Shaping a nanobody to a helix and a strand of a DUF1902 protein

A surface that mixes oily side chains with acidic ones sets a binder a chemical problem: it must cover the hydrophobic groups without stranding charges or backbone groups that would otherwise bond to water. The target here, a DUF1902 domain-containing protein from Burkholderiales, offers such a surface across a helix, a strand and a short loop. The binder is a nanobody of 118 residues. All structures and binding outcomes below are computed, and none has been tested by experiment.

Target sequence: MYRVGFPGWKLAAKLGVPVRLRVYIAQDLESNVYVAQSPDLEGLVLEGQTLEEIKNEALSCSKILLEIALNKSAPETQTDFIWHTVQQASA

Starting nanobody: QVQLQESGGGLVQAGGSLRLSCAASGSISSIRVDGWYRQAPGKEREFVAAITRGGGTEYADSVKGRFTISRDNAKNTVYLQMNSLKPEDTAVYYCAVYRDDGTIEKYWGQGTQVTVSS

Co-folded model of the target and the binder:
């Protein structure tokens, strides 16, 4: 699979090469919501109330954003979810 | 069903600014991505900008730093602030939304003309 954001990834994807991207998910403990963002797709920034919701939204939005970037349907796409805890230090 | 109403197009001199608006109505709760496209005469429709409900943005390289997409969730309205306009920005600008209610559906506005004179 070709990593989204690597040099030439759009050309490879337009030729039908499967692609993969990272999605980081964290829970914002102050607002108690899940947030998602991707280092591979700049515009993929999302919020959700539950883990299931944020995962489903990330899959849907990544497919849409890939279609936009490629100006055609995305090839086979694998999303790598990476969970981590967001910690805030009191001032 | 999603209905899109565009406004804000017009004639402007090079270096000028315009702000486009697109109001969405109907089945709007499942909209995931809002965007702007443009089409110059004799050319294919091209991507300009997109925004997610979480505020993530994407821009075409040709407009980065000059155009800003934003969204007013209370009005279900997306905006395109276009600064430092060039004659090559002349096109019909189309608002688009992507809805996902189990199937990804794209809806288009009717377009608004932007003309940039030298």
């Amino acid at each position: 699979m070709y990593r989204v954001g690597f040099p030439g990834w759009k050309l490879a994807a337009k030729l039908g090469v499967p692609v993969r991207l990272r999605v980081y998910i964290a829970q914002d403990l102050e607002s108690n919501v899940y947030v998602a963002q991707s280092p591979d797709l700049e515009g993929l920034v999302l919020e959700g109330q539950t883990l299931e919701e944020i995962k489903n939204e990330a899959l849907s939005c990544s497919k849409i954003l890939l279609e936009i970037a490629l100006n055609k349907s995305a090839p086979e796409t694998q999303t790598d979810f990476i969970w981590h805890t967001v910690q805030q230090a009191s001032a | 069903q999603v209905q899109l109403q565009e406004s804000g197009g017009g004639l402007v001199q090079a270096g000028g600014s315009l702000r486009l608006s697109c109001a969405a109505s109907g089945s709007i709760s499942s909209i995931r991505v809002d965007g702007w496209y443009r089409q110059a005469p004799g050319k294919e429709r091209e991507f300009v900008a997109a925004i997610t409900r979480g505020g993530g943005t994407e821009y075409a390289d040709s407009v980065k730093g000059r155009f800003t997409i934003s969204r007013d969730n209370a009005k279900n309205t997306v905006y395109l602030q276009m600064n430092s306009l060039k004659p090559e920005d002349t096109a019909v600008y189309y608002c688009a939304v992507y809805r996902d209610d189990g199937t990804i559906e794209k809806y288009w506005g009717q377009g608004t003309q932007v003309t940039v004179s030298s």

Residues are numbered sequentially along each chain, not by an antibody scheme. At the start, the binder's R32 forms a salt bridge with target E57, and its D100 hydrogen-bonds to target S60. Binder V33, F47, Y98 and I104 lie against the helix around target I64 and I68, while binder T52 and E58 bond to the backbone of the strand and loop. Each mutant is built from, and compared with, the parent sequence, meaning the best design so far.

What D34->M does to predicted binding is strengthen it. Neither side chain touches the target steadily, and binder R32 even loses its packing on target C61, so the contacts do not explain the gain. Removing a charge at the end of CDR1 may help the nanobody's own packing. M34 joins the parent sequence.

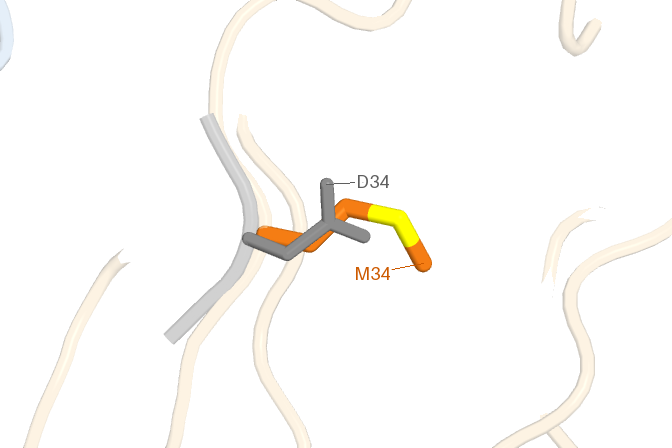
The D34->M site, with no target residue near enough to draw; close-ups show the old side chain in gray, the new in orange and target residues in blue. These views use one predicted model apiece and draw its polar contacts as dashes; the text follows the consensus of the predictions, so the two can differ.

Introducing G56->L into CDR2 sharply decreases predicted affinity. The glycine only grazes target G43 and V45, and with leucine the model finds no convincing way to dock the binder. The loop may need glycine's small size or its backbone freedom.

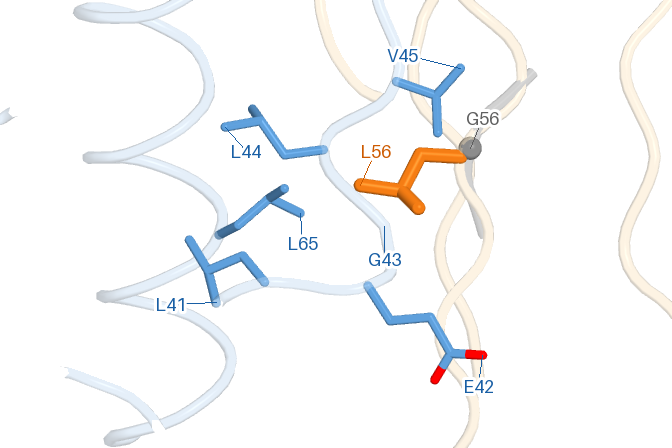
G56->L overlaid on the parent pose, near target G43, L44 and V45.

The G56->N variant is predicted to bind far worse. Asparagine is smaller than leucine and polar, yet it too leaves the complex without a reliable arrangement. Hydrophobicity alone is therefore unlikely to be the trouble beside target G43 and V45.

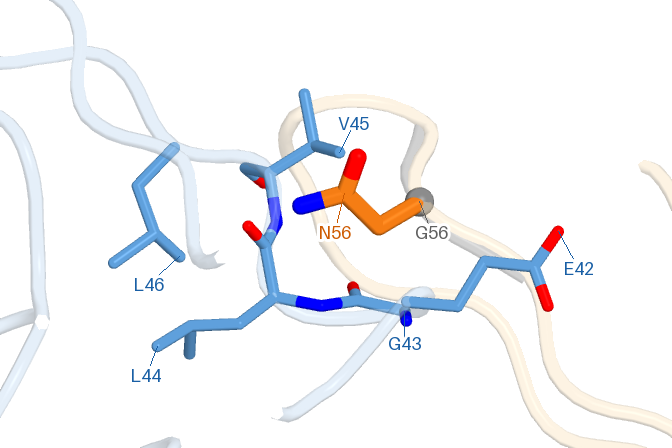
G56->N overlaid on the parent pose, beside target E42 through L46.

With G54->V, also in CDR2, modelled engagement is comparable to that of the parent sequence. Where glycine skims target V45 and L46, valine packs against both and against E47. Binder T52 also meets target L46, and binder R53 bonds to the backbone of target E47. The added contact brings no clear benefit, so G54 stays.

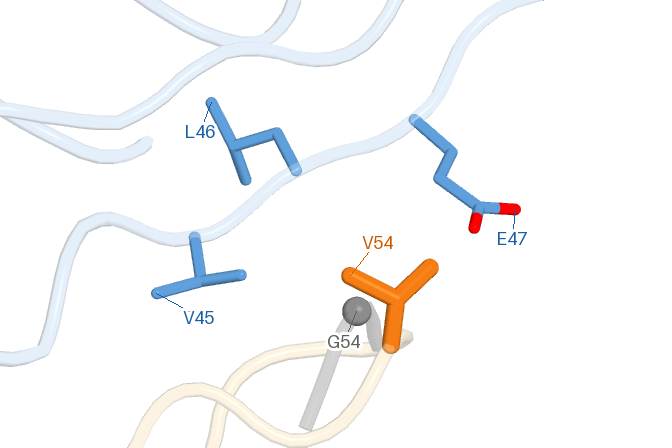
G54->V with target V45, L46 and E47.

Swapping D100->H in CDR3 weakens predicted binding. Histidine preserves both the hydrogen bond and the packing with target S60, so the contacts give no reason for the loss. Aspartate's compact shape or negative charge may matter in its own right.

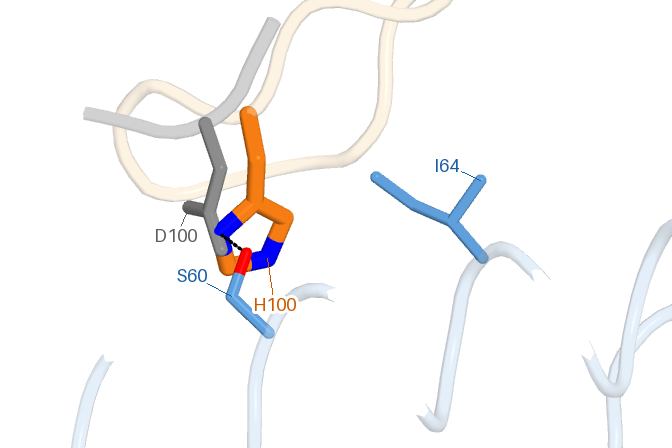
D100->H with target S60 and I64.

Putting G54->R into the binder greatly lowers its computed affinity. In place of glycine's light touch on target V45 and L46, arginine reaches out to form a salt bridge with target E53. Since valine is tolerated here, the likely difficulty is fitting a long, charged side chain against the strand, a cost the ion pair does not repay.

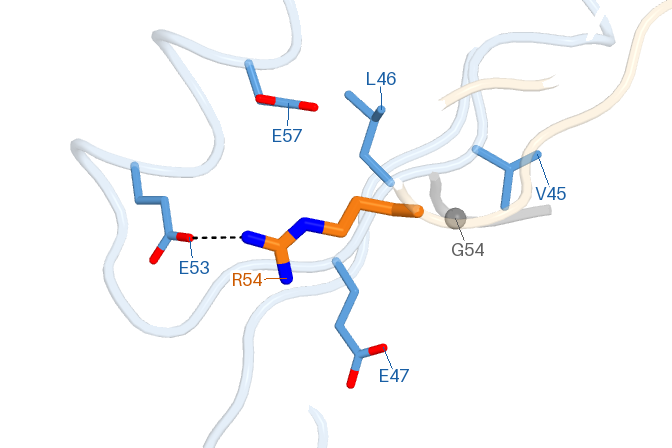
G54->R with target V45, L46, E47, E53 and E57.

The D100->L mutant is expected to bind much worse. Leucine still rests on target S60 but cannot hydrogen-bond to it, and new packing between binder T52 and target L65 does not compensate. Taken with histidine, this suggests that the bond helps but is only part of what aspartate provides.

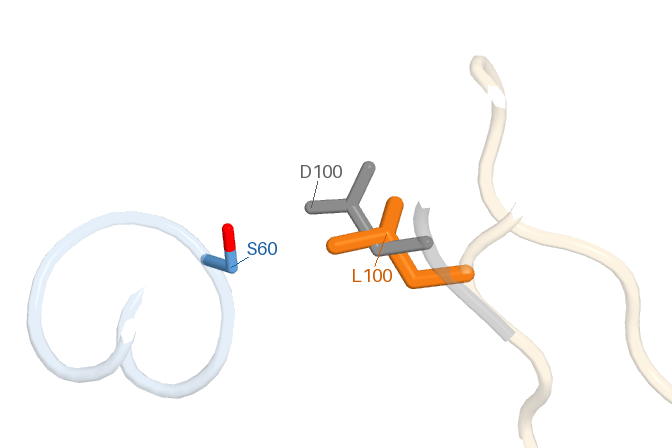
D100->L with target S60.

For R32->K/G56->L/D100->T, predicted engagement is reduced, and the binder sits in a different pose. K32 pairs with target E53 and E57 but gives up arginine's packing on target I64. L56 lies against target V35, Q37 and V45, while T100 loses the bond to target S60 and only brushes E57. Leucine at 56 can thus be housed in another arrangement, though no single swap can be blamed for the net loss.

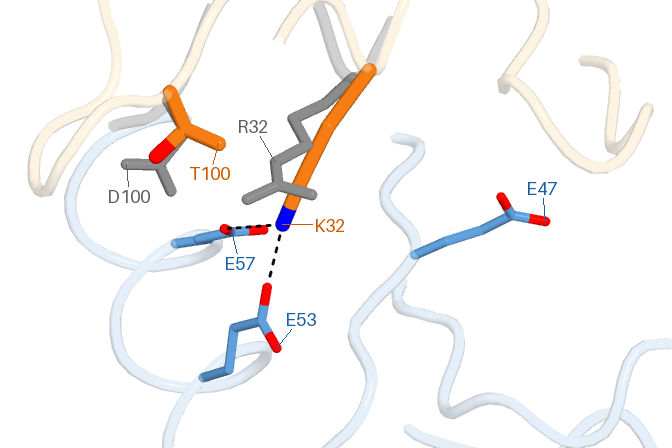
R32->K and D100->T, with the old binder overlaid on the new pose, near target E47, E53 and E57.

What G56->T does to computed binding is weaken it severely. The glancing contact with target G43 and V45 gives way to a complex the model cannot place with confidence. Leucine, asparagine and threonine differ in size and polarity but behave alike as single swaps, which suggests that the parent pose depends on glycine itself.

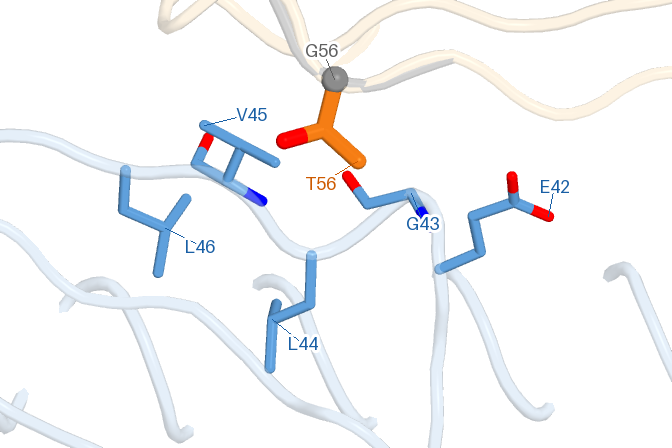
G56->T overlaid on the parent pose, beside target E42 through L46.

Introducing Y98->I into CDR3 cuts predicted affinity steeply. The tyrosine ring covers target I64 and I68, and with isoleucine no dependable pose emerges. Being hydrophobic is apparently not enough; the breadth and reach of a ring may be needed to span these neighboring turns of the helix.

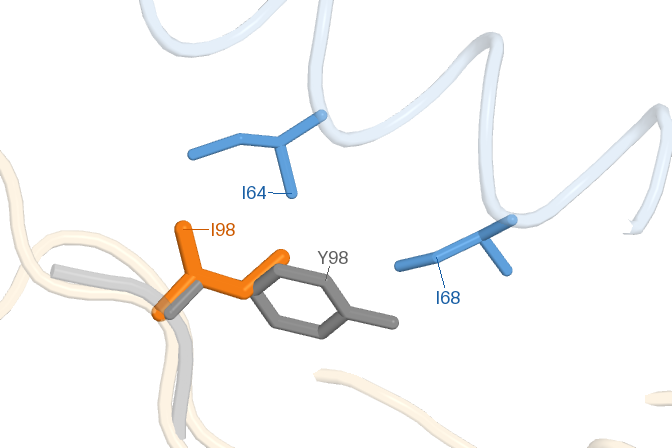
Y98->I overlaid on the parent pose, with target I64 and I68.

The E58->I variant is predicted to bind better. This CDR2 glutamate packs on target G43 and bonds to its backbone, whereas isoleucine packs on target E42 and I68. Binder R32 also gains contact with target S60, and binder T52 with target L46. Trading an acid near the acidic E42 for a group that extends the hydrophobic cover plausibly outweighs the lost bond. The parent sequence now carries M34 and I58.

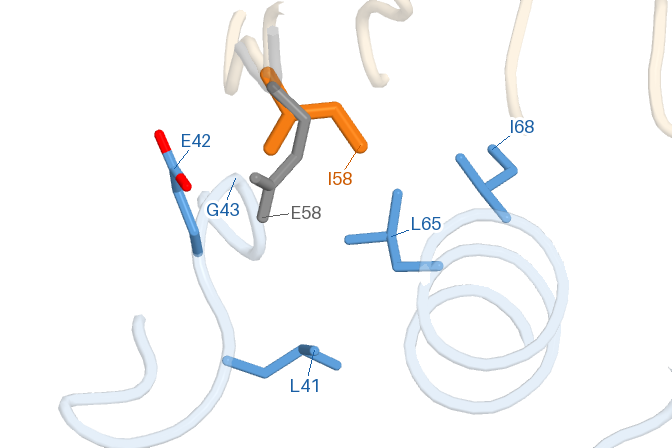
E58->I with target E42, G43, L65 and I68.

Under G56->T/D100->T/I104->L, modelled engagement falls far below that of the parent sequence. With no trustworthy pose, neither the bond from position 100 to target S60 nor the packing of position 104 on target K63 and I64 can be traced. G56->T alone had the same effect earlier, so little can be inferred about its companions.

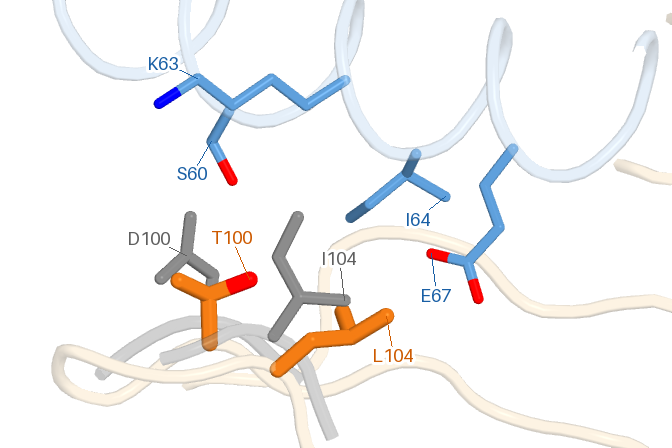
I104->L and D100->T overlaid on the parent pose, with target S60, K63, I64 and E67.

Making V33->I/T57->K/I104->L leaves predicted binding essentially as it is. In CDR1, I33 extends valine's contact with target I64 to C61 and L65, and binder I58 also reaches target L65. K57, like the threonine before it, barely meets target E42 and G43, and L104 keeps the packing on target K63 and I64. The fuller packing yields no net gain, and the parent sequence is retained.

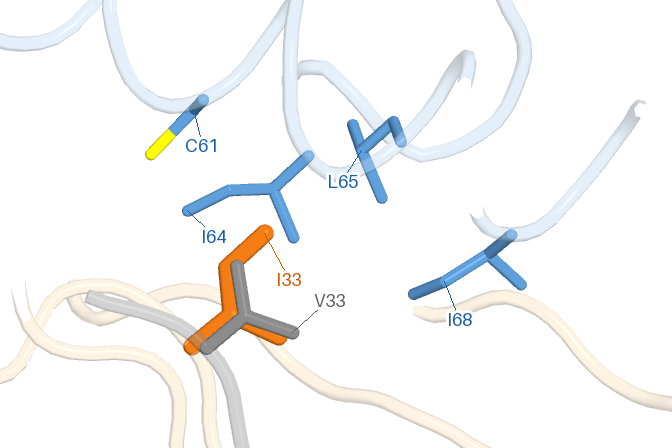
V33->I with target C61, I64, L65 and I68.

Introducing V33->I/R53->S/I104->L leaves computed affinity roughly unchanged. I33 again spreads over target C61, I64 and L65, while L104 holds target I64 but lets go of K63. Binder R53 and R32 both lose their salt bridges to target E57. Instead, S53 hydrogen-bonds to target E57 and the E47 backbone, and binder G54 makes a backbone bond with target V45. Neutral bonds may be standing in for the ion pairs. None of these swaps is kept.

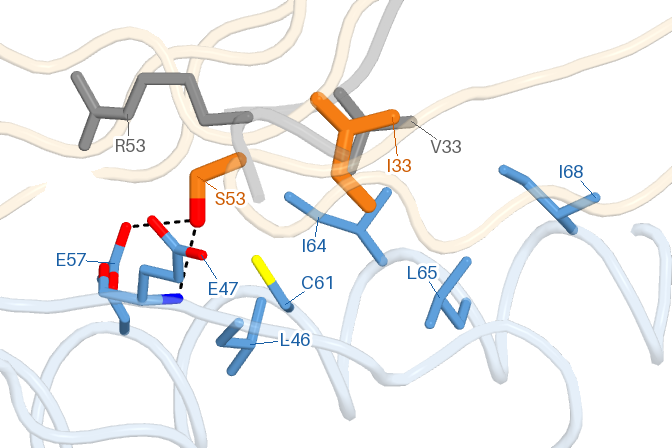
V33->I and R53->S with target E47, E57, C61, I64 and L65.

The G55->D variant is expected to bind about as well as the parent sequence. Glycine and aspartate alike only skim target V45. This CDR2 position seems to have room that its neighbor at 56 lacks, but the acid finds no partner, and G55 stays.

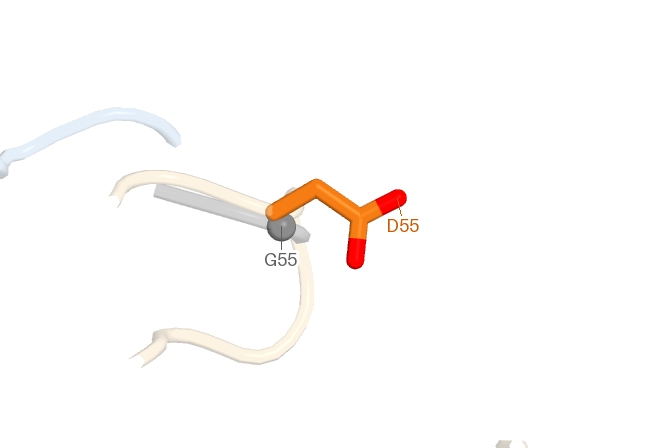
The G55->D site, with no target residue near enough to draw.

With R32->F in CDR1, predicted engagement is reduced. Arginine pairs with target E57, hydrogen-bonds to S60 and packs along S60, C61 and I64. Phenylalanine lies on target E57, S60 and C61 but makes neither polar bond and misses I64, while binder T52 loses target L46. This partly polar stretch of helix probably suits a long chain with a polar tip better than a bare ring.

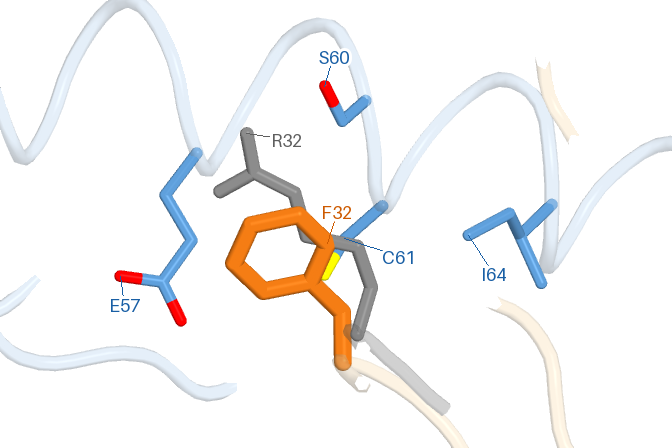
R32->F with target E57, S60, C61 and I64.

What G54->A/Y98->W/E105->N does to predicted binding is strengthen it. A54 packs on target L46 and E47, which glycine only grazes. W98 covers target I64 and I68 as tyrosine does and adds a hydrogen bond to target E67. Position 105 in CDR3 has no lasting contact before or after, although the swap removes a negative charge from a binder facing an acidic site. Each could contribute, and none is tested alone. All three enter the parent sequence.

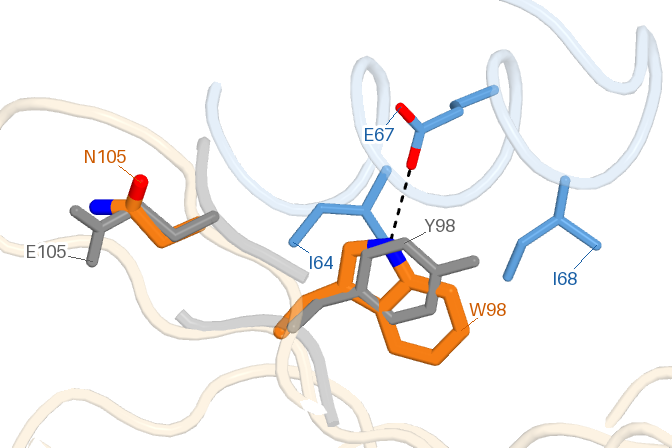
Y98->W and E105->N with target I64, E67 and I68.

Introducing W98->S drastically decreases predicted affinity. Serine removes the ring that covers target I64 and I68 and bonds to E67, and the model no longer settles on a pose. Together with the isoleucine mutant, this points to a need for a large aromatic side chain here.

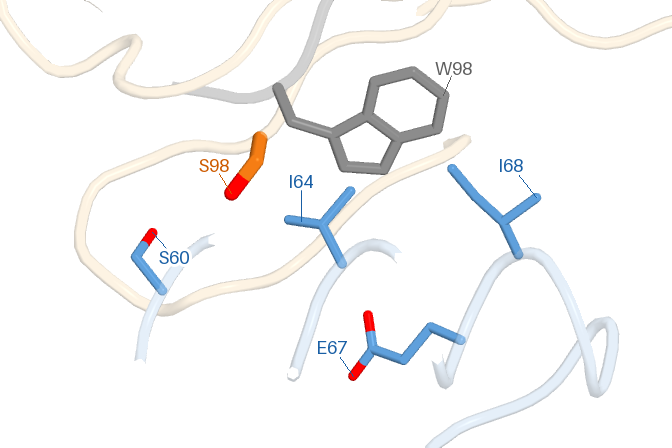
W98->S overlaid on the parent pose, with target S60, I64, E67 and I68.

The best design overall carries D34->M/G54->A/E58->I/Y98->W/E105->N. It is predicted to bind far better than the starting nanobody, and its interface is modelled with confidence.

Final nanobody: QVQLQESGGGLVQAGGSLRLSCAASGSISSIRVMGWYRQAPGKEREFVAAITRAGGTIYADSVKGRFTISRDNAKNTVYLQMNSLKPEDTAVYYCAVWRDDGTINKYWGQGTQVTVSS

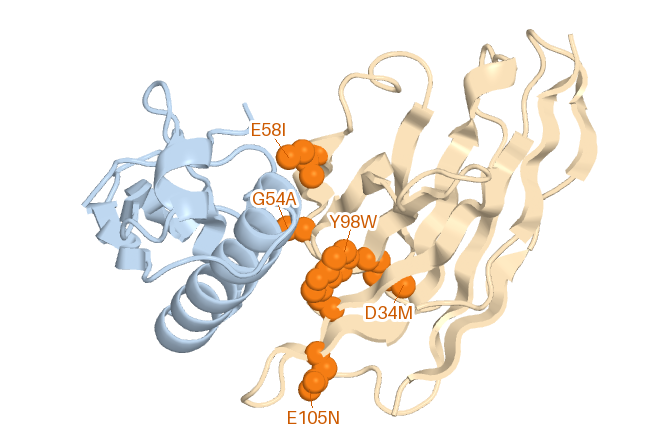
The final complex, with the target in pale blue, the binder in pale orange and side chains that differ from the start as orange spheres.

Against this target, the predictions favor hydrophobic cover of helix residues I64 and I68. The binder supplies it through an aromatic ring at 98, with tryptophan also bonding to target E67, supported by F47 and aliphatic side chains at 33 and 104. Around that patch they favor arginine at binder 32, facing target E57, and aspartate at binder 100, bonded to target S60. The final model also pairs binder R53 with target E57, though serine there is tolerated alongside other swaps, and framework K64 with target E42.

Along the strand and loop, the predictions favor a close fit from CDR2: T52 bonded to the backbone of target V45, a small uncharged residue at 54, glycine at 56 and isoleucine over glutamate at 58. They also prefer methionine to aspartate at binder 34, away from direct contact. The changes to avoid are replacing binder G56, removing the ring at 98, placing arginine at 54, and trading R32 or D100 for a hydrophobic side chain. An extra contact or salt bridge does not by itself promise better predicted binding.